# Designing a minibinder against a Cellvibrionales thioesterase

How does a small helical protein grip an exposed β-sheet? This site on a Cellvibrionales thioesterase mixes charged side chains with aromatic and aliphatic ones, so a binder must cover greasy surface while satisfying polar groups.

Target sequence: MSRNAVTTEATVAGFNELLGIQLCGYKNGVYRLELAVGPQHLHRAGSVHGGVFLALLDTVMSRSVQSDSPGVSPAPTMQLSGNFFRPLAKGRIYAEGRVINRSRKTAVAEGKLFDAQHRLLAQGGAVFLVTERKPLA

Starting binder, 71 residues: SLSEEEFDKLYEKYFKWKKEGLSYDEIREKFKKLYGKYFSEEELEELMERLVRRWFREGPGMTDDDYRRNQ

Predicted starting complex, target first:
């Protein structure tokens, strides 16, 4: 095990770490991440909260925009929508995101969430503001 | 527990069956028939999760499956 002891500083570690989002990277035009479902993700009825699905969709789409355009910083989400098709109570959520349209000032992305059986749990779309960035180095 | 070499061989079978279009349940049943004497149900579930994670990270991914089905 190459990681430190479990941190209790969730606000310092950020939202991704708070939820336990595992970033898998960008390959062939698709950004990927995954989440192991835990009790903290469930609503009172025992399924993953719709807000968690939306957070995964937002994160994976935002990361796809960043990866598709070198030098673009993470810009605020202007619009986010999701459709939820199947509940999940345990296991892993597999998220894929990709840019579907770009202009000088905006990027539109789509995202999909799957379970281990490749069943579609949710899908969404988002619009991001993108701004020119100076190269960092 | 499985060595990396043993797991790689199981992943080769998983990869082949996925490319042939078998579902998760069909693949799980094949592994259960081949190796069910050696795996509890929990261990088989852990194996399947590990195989799916590898496919997700290193294989064609899940969006490619959707794209192909929509063409």
């Amino acid at each position: 095990m190459s990681r430190n002891a479990v941190t209790t500083e969730a606000t310092v570690a950020g939202f991704n770490e708070l939820l336990g989002i595992q970033l898998c990277g960008y390959k062939n035009g698709v950004y990927r991440l995954e989440l192991a479902v835990g009790p903290q993700h469930l609503h009172r009825a025992g399924s993953v909260h719709g807000g968690v699905f939306l957070a995964l969709l937002d994160t994976v789409m935002s990361r796809s925009v960043q990866s598709d355009s070198p030098g673009v910083s993470p810009a605020p989400t202007m619009q986010l929508s999701g459709n939820f098709f199947r509940p999940l109570a345990k296991g892993r959520i597999y998220a894929e995101g990709r840019v579907i349209n770009r202009s000088r000032k905006t990027a539109v992305a789509e995202g999909k969430l799957f379970d281990a059986q490749h069943r579609l749990l949710a899908q969404g779309g988002a619009v991001f503001l993108v701004t020119e960035r100076k190269p960092l180095a | 527990s499985l060595s990396e070499e043993e797991f790689d061989k199981l992943y080769e079978k998983y990869f082949k069956w996925k490319k042939e279009g078998l579902s998760y349940d069909e693949i799980r049943e094949k592994f259960k028939k081949l190796y069910g004497k050696y795996f509890s149900e929990e261990e088989l579930e852990e194996l399947m999760e590990r195989l799916v994670r590898r496919w997700f990270r290193e294989g064609p991914g899940m969006t490619d499956d959707d794209y192909r089905r929509n063409q």

All structures and effects come from computational comparisons of modelled interfaces, not from measurement. Each round mutates the incumbent, the best design so far. Residues belong to the binder unless marked as the target's.

## Helix 3 and the following loop

What does F56→Y do in round 1? F56, on helix 3, lies against target R32, L33, Y94, A95 and E96, and its backbone hydrogen-bonds to target R32.

Result: The mutation is predicted to be harmful, and the starting design stays. No reliable pose emerges; perhaps the added hydroxyl disturbs how the ring sits.

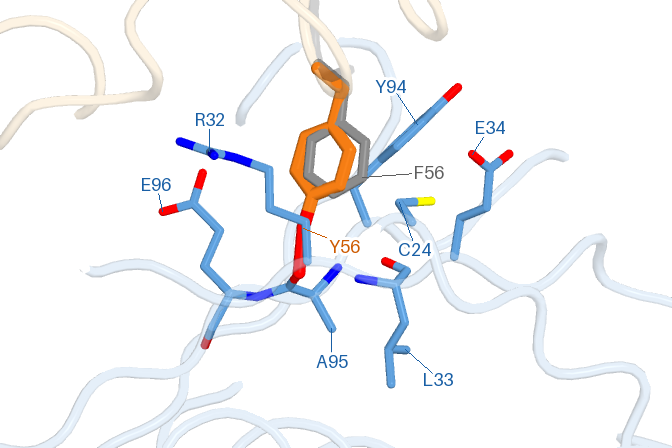
F56→Y near target R32, Y94 and E96, with the old side chain gray, the new one orange and target residues blue. These views use one predicted model apiece and draw its polar contacts as dashes; some don't hold up in repeat predictions, and the text doesn't count them.

How does Y24→N/G61→D fare in round 2? Y24, on helix 2, rests on target A116 and Q117, while loop residue G61 grazes target R32 and E96.

Result: It is a much poorer predicted binder, with no dependable pose. Losing the ring or placing an acid near target E96 could each be responsible.

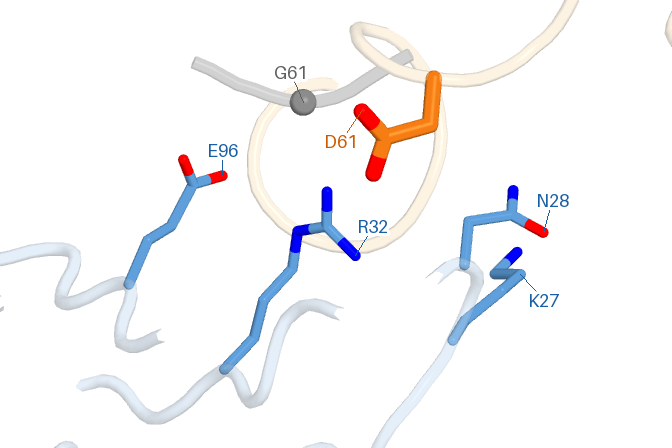
G61→D, overlaid on the earlier pose, near target R32 and E96.

Round 3 brings K18→M/P60→G/T63→N; what follows? K18, on helix 1, hydrogen-bonds to target H118. In the loop, P60 brushes target R32 and T63 hydrogen-bonds to target E96.

Result: Predicted binding is improved, making this the incumbent. The G59 and G60 backbones now bond to target R32, and N63 rests on target F114. M18 only grazes target H118, and E49 loses its salt bridge to target R92. A more flexible loop may fit better, though no mutation is isolated.

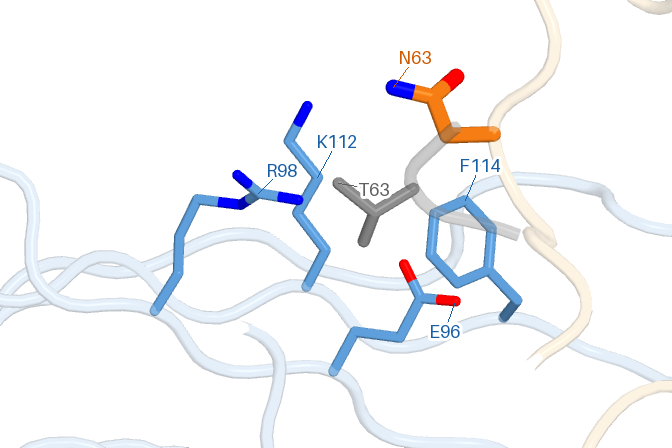
T63→N beside target E96, K112 and F114.

What about G61→F in round 4? The glycine makes only glancing contact with target R32, E96 and H118.

Result: The predicted effect is positive, and F61 is kept. Its ring packs against target V30, probably covering hydrophobic surface that glycine leaves open. Y14, M18 and V52 also engage target H118, while Y24 leaves target A116.

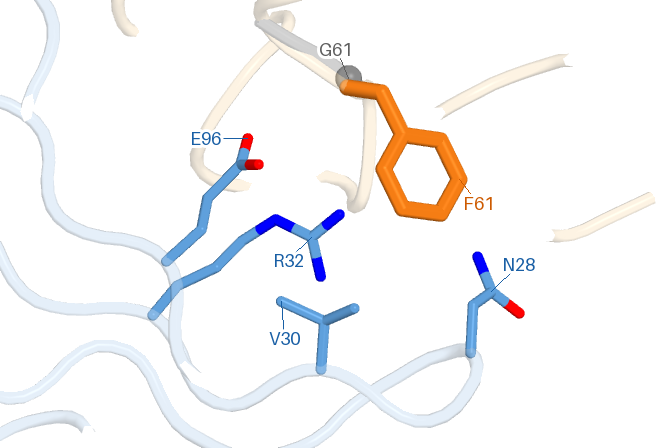
G61→F beside target V30 and R32.

## Helix 1 and the outer surface

Where does Y14→H/E45→R lead in round 5? Y14, on helix 1, hydrogen-bonds to target H118; E45, on helix 3, has no lasting target contact.

Result: The pair is computed to be strongly unfavorable and is dropped. Neither new residue holds the target, M18 leaves target H118, and F56 loses its backbone bond to target R32. This round cannot apportion blame.

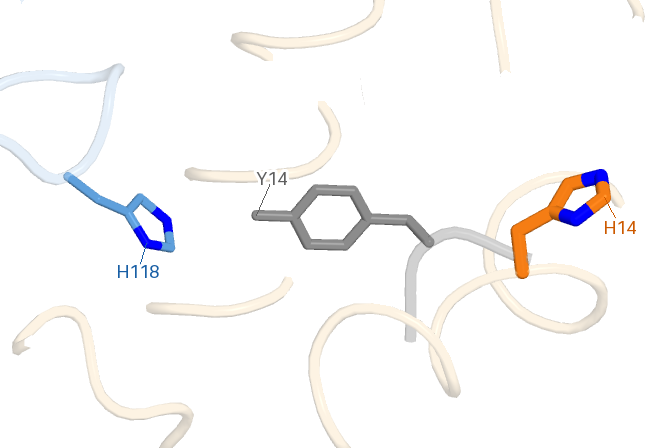
Y14→H beside target H118.

What does round 6 show with Y14→H/D64→Q? Y14 has its bond to target H118, and D64, on helix 4, makes no steady contact.

Result: This is a better predicted binder and becomes the incumbent. Neither new residue keeps a target contact, and M18 again leaves target H118, so contacts do not explain the gain. The Y14 bond appears dispensable.

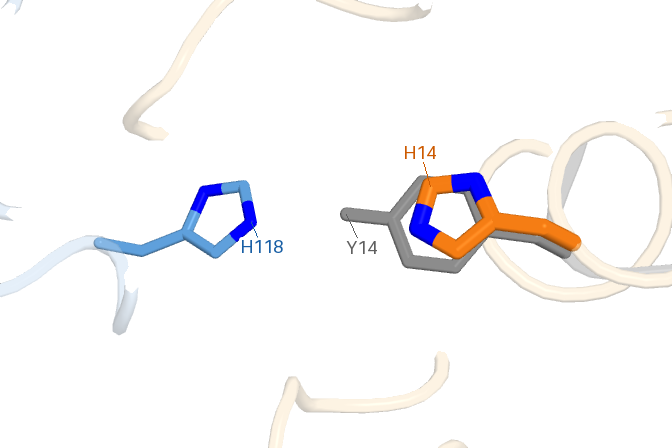
Y14→H with target H118.

How does E12→K/S40→T affect round 7? Neither E12, on helix 1, nor loop residue S40 steadily touches the target.

Result: Predicted binding is sharply reduced, so both are discarded. The new residues stay off the target, yet the pose shifts. E49 regains target R92, while Y24, F56 and F61 lose packing on target H118, A95 and V30, respectively. The cause is presumably indirect.

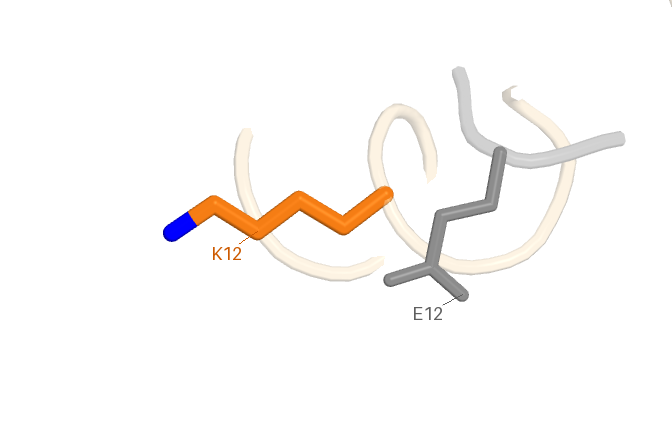
E12→K, with no target residue close enough to draw.

## The strands and their neighboring loops

What comes of V52→N/F56→Y/N63→G in round 8? V52, on helix 3, nestles against target Y94, A116 and H118; F56 spans the strands; N63 touches target F114.

Result: The set is predicted to be very harmful, and the incumbent stands. N52 bonds to target H118 and the target A116 backbone, and Y56 to the backbone of target L33 and A95. Packing thins at all three positions, however, and R53 loses contacts. The new hydrogen bonds apparently cannot compensate.

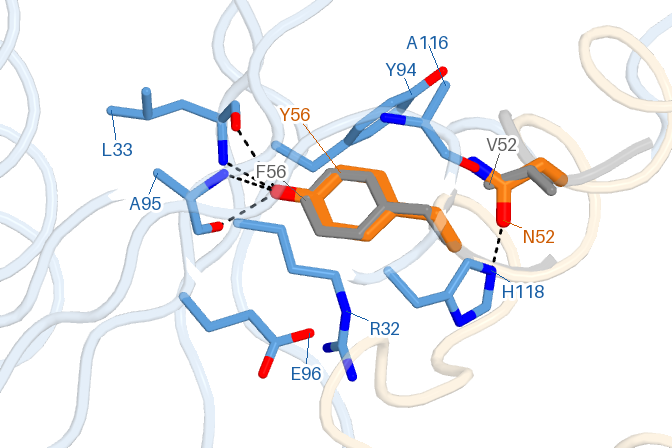
F56→Y and V52→N among target L33, Y94, A95, A116 and H118.

In round 9, what does E20→Q/E49→D change? E20, on helix 1, has no steady contact, and E49, on helix 3, skims target Y94 and A116.

Result: The predicted effect is strongly negative, and neither is kept. D49 forms a salt bridge with target R92, but the binder shifts, and F56 loses target A95 and its bond to target R32. The new contacts seem a poor trade.

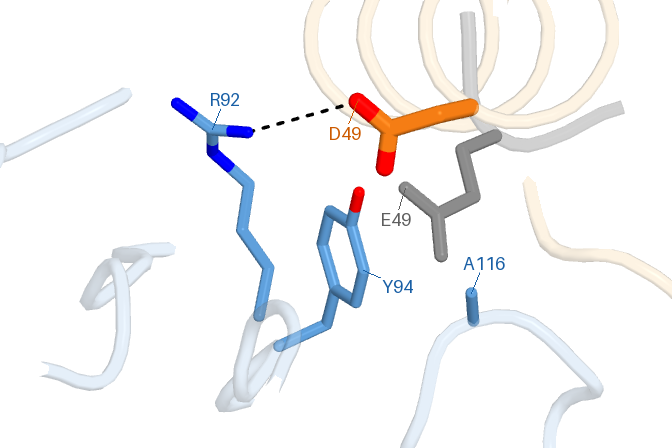
E49→D near target R92, Y94 and A116.

How does round 10 go with R53→K/F61→I? R53, on helix 3, pairs with target E34, bonds to target Q22 and lies against target R92 and Y94. F61 covers target V30.

Result: Predicted binding is greatly reduced, with no trustworthy pose, and the pair is dropped. Charge and hydrophobicity are conserved, so the flat guanidinium, the ring or both may matter.

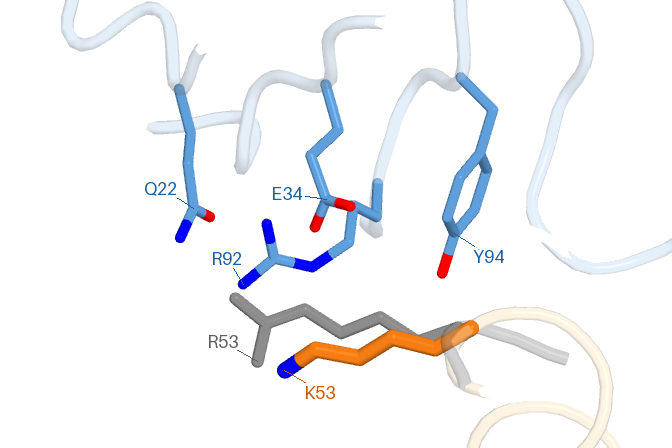
R53→K among target Q22, E34, R92 and Y94.

What happens with R57→P/F61→L/N70→R in round 11? R57, on helix 3, touches target C24 and pairs with target E34. F61 meets target V30, and N70, on helix 4, has no stable partner.

Result: This much poorer predicted binder has no convincing pose and is set aside. Proline cannot form the salt bridge and may distort the helix, though the other mutations could contribute.

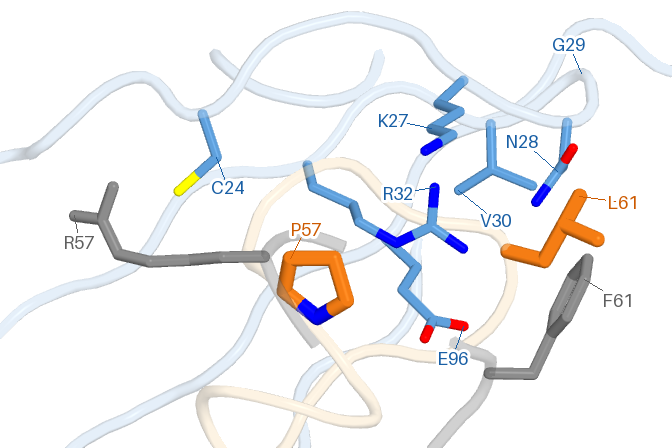
F61→L and R57→P, overlaid on the earlier pose, near target C24, V30 and R32.

What is the effect of Y24→Q/E49→M/M62→G in round 12? Y24 now rests on target Q117 and H118, and E49 skims target Y94 and A116. Loop residue M62 packs among target Y94, E96, F114 and H118, with backbone bonds too.

Result: The combination is computed to be highly unfavorable, leaving the incumbent in place. The pose is uncertain; removing two large packing side chains is a plausible cause.

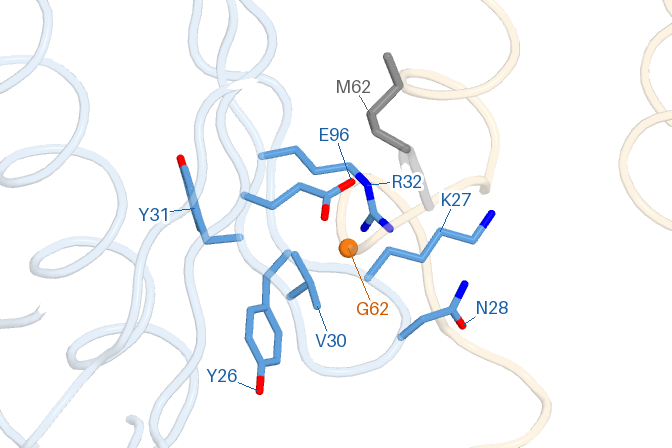
M62→G, overlaid on the earlier pose, near target V30, R32 and E96.

## The periphery and the end of helix 3

What does S23→T do in round 13? This loop serine, just before helix 2, makes no steady target contact.

Result: The mutation is predicted to be very harmful and is rejected. No reliable pose forms, and contacts offer no explanation. Serine may help start the helix that carries Y24.

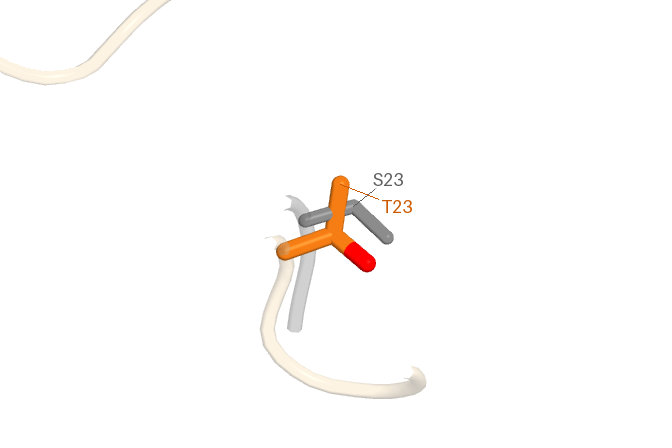
S23→T, with no target residue within drawing range.

And F15→K/E49→D in round 14? F15, on helix 1, has no lasting target contact, while E49 brushes target Y94 and A116.

Result: Predicted binding is about unchanged, and the incumbent stays. K15 remains off the target and D49 keeps the same light touch. Aspartate can thus be tolerated here, which casts suspicion on E20→Q or the combination in round 9.

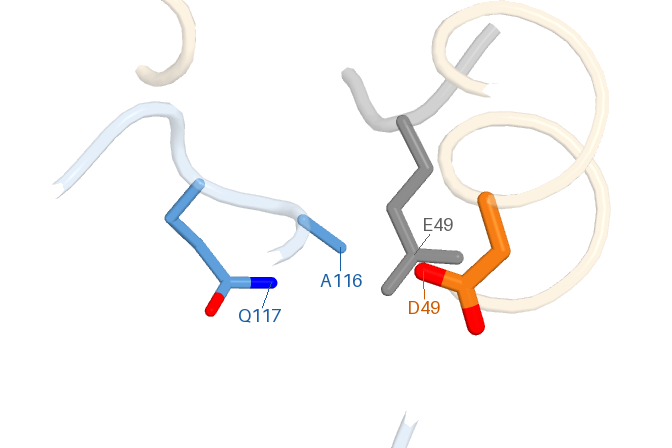
E49→D near target A116 and Q117.

How does W55→M/F56→V perform in round 15? On helix 3, W55 grazes target H118 and F56 covers the strands around target Y94.

Result: The predicted effect is heavily negative, with no credible pose, so both are dropped. Valine is probably too short to replace the ring, though losing tryptophan may also count.

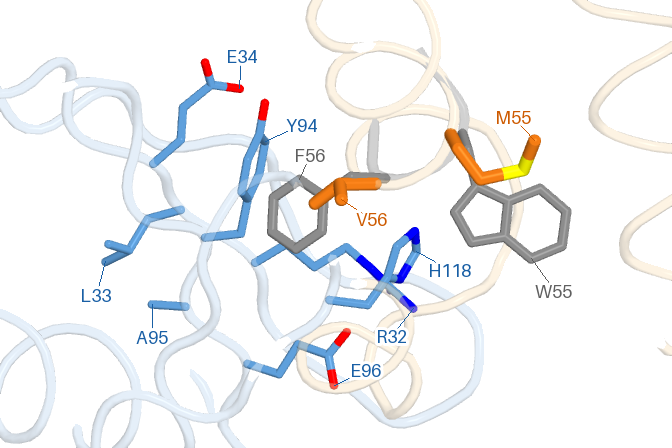
F56→V and W55→M, overlaid on the earlier pose, near target R32, Y94 and H118.

What does E45→R do alone in round 16? E45 has no persistent target partner.

Result: Predicted binding is greatly reduced, and E45 stays. R45 makes no steady contact either, but F56 loses its backbone bond to target R32, as in round 5. This implicates the charge reversal in both rounds, by an unclear route.

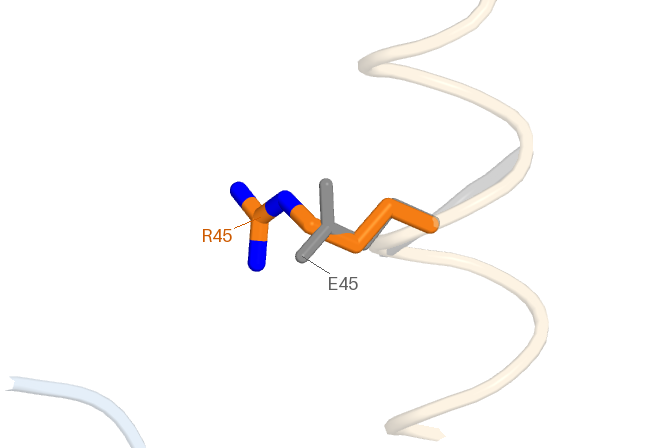
E45→R, with no target residue near enough to show.

What follows from F56→V/F61→Y in round 17? F56 sits across the strands, and F61 against target V30.

Result: The pair is computed to be strongly unfavorable and is discarded, with no dependable pose. Sharing V56 with round 15 makes that mutation a suspect, without clearing Y61.

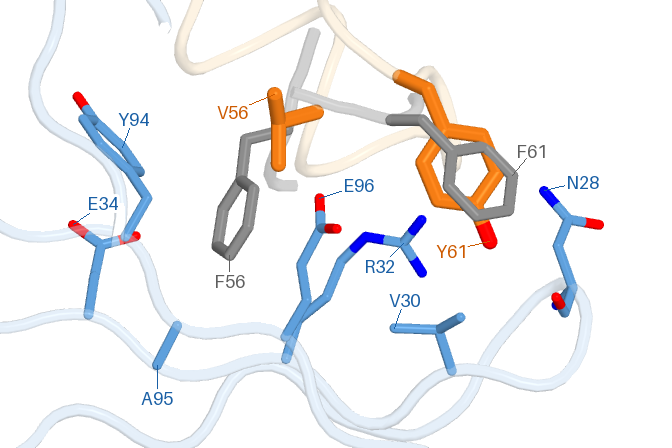
F56→V and F61→Y, overlaid on the earlier pose, near target V30, R32 and Y94.

Where does E58→Q/G60→S lead in round 18? E58, ending helix 3, makes a backbone bond to target K27, and G60 makes one to target R32.

Result: It is a far poorer predicted binder, and the incumbent remains. Q58 keeps its bond, but S60 does not; the pose shifts and F61 leaves target V30. The turn may need a backbone shape that suits glycine.

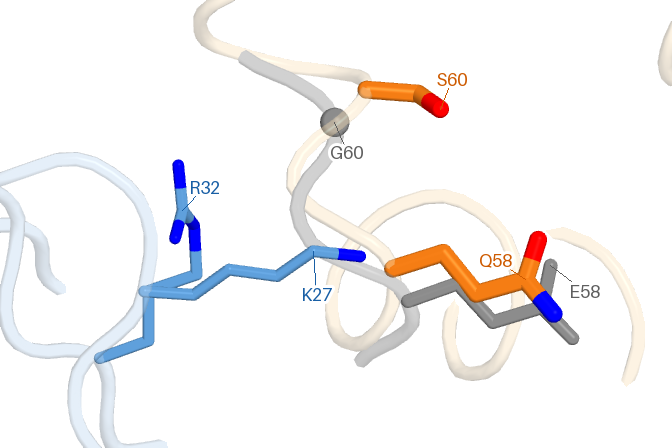
G60→S and E58→Q beside target K27 and R32.

## The whole interface

The best design comes from round 6 and carries Y14→H/K18→M/P60→G/G61→F/T63→N/D64→Q. It is a far better predicted binder than the start, with a confidently modelled interface.

Final sequence: SLSEEEFDKLYEKHFKWMKEGLSYDEIREKFKKLYGKYFSEEELEELMERLVRRWFREGGFMNQDDYRRNQ

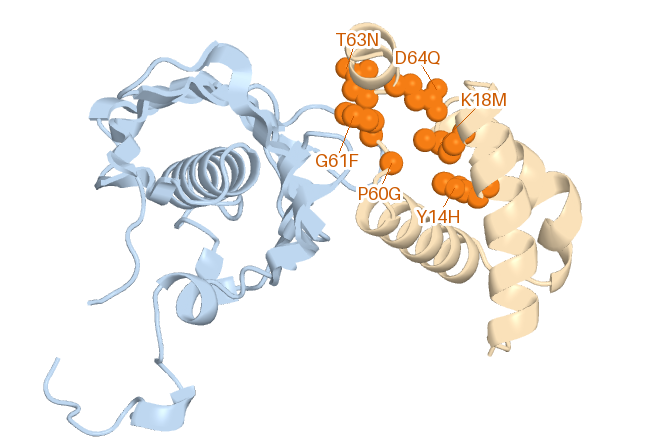
The final complex, with the target pale blue, the binder pale orange and side chains that differ from the start as orange spheres.

What does this target want? The predictions favor a hydrophobic center: phenylalanine at 56 over the strands, V52 and M62 around target Y94 and H118, and another phenylalanine at 61 on target V30. Y24 supplies a ring at the rim, and R53 and R57 pair with target E34. Glycines at 59 and 60 offer backbone bonds to target R32, N63 meets target F114, and D66 pairs with target K112. Many of these preferences rest on modelled contacts and combined mutations.

The predictions argue against shrinking the central side chains or making them polar, and against pursuing a salt bridge to target R92 at the cost of packing. Distance from the target is no guarantee of safety either: threonine at 23 and arginine at 45 are each predicted to be very harmful alone.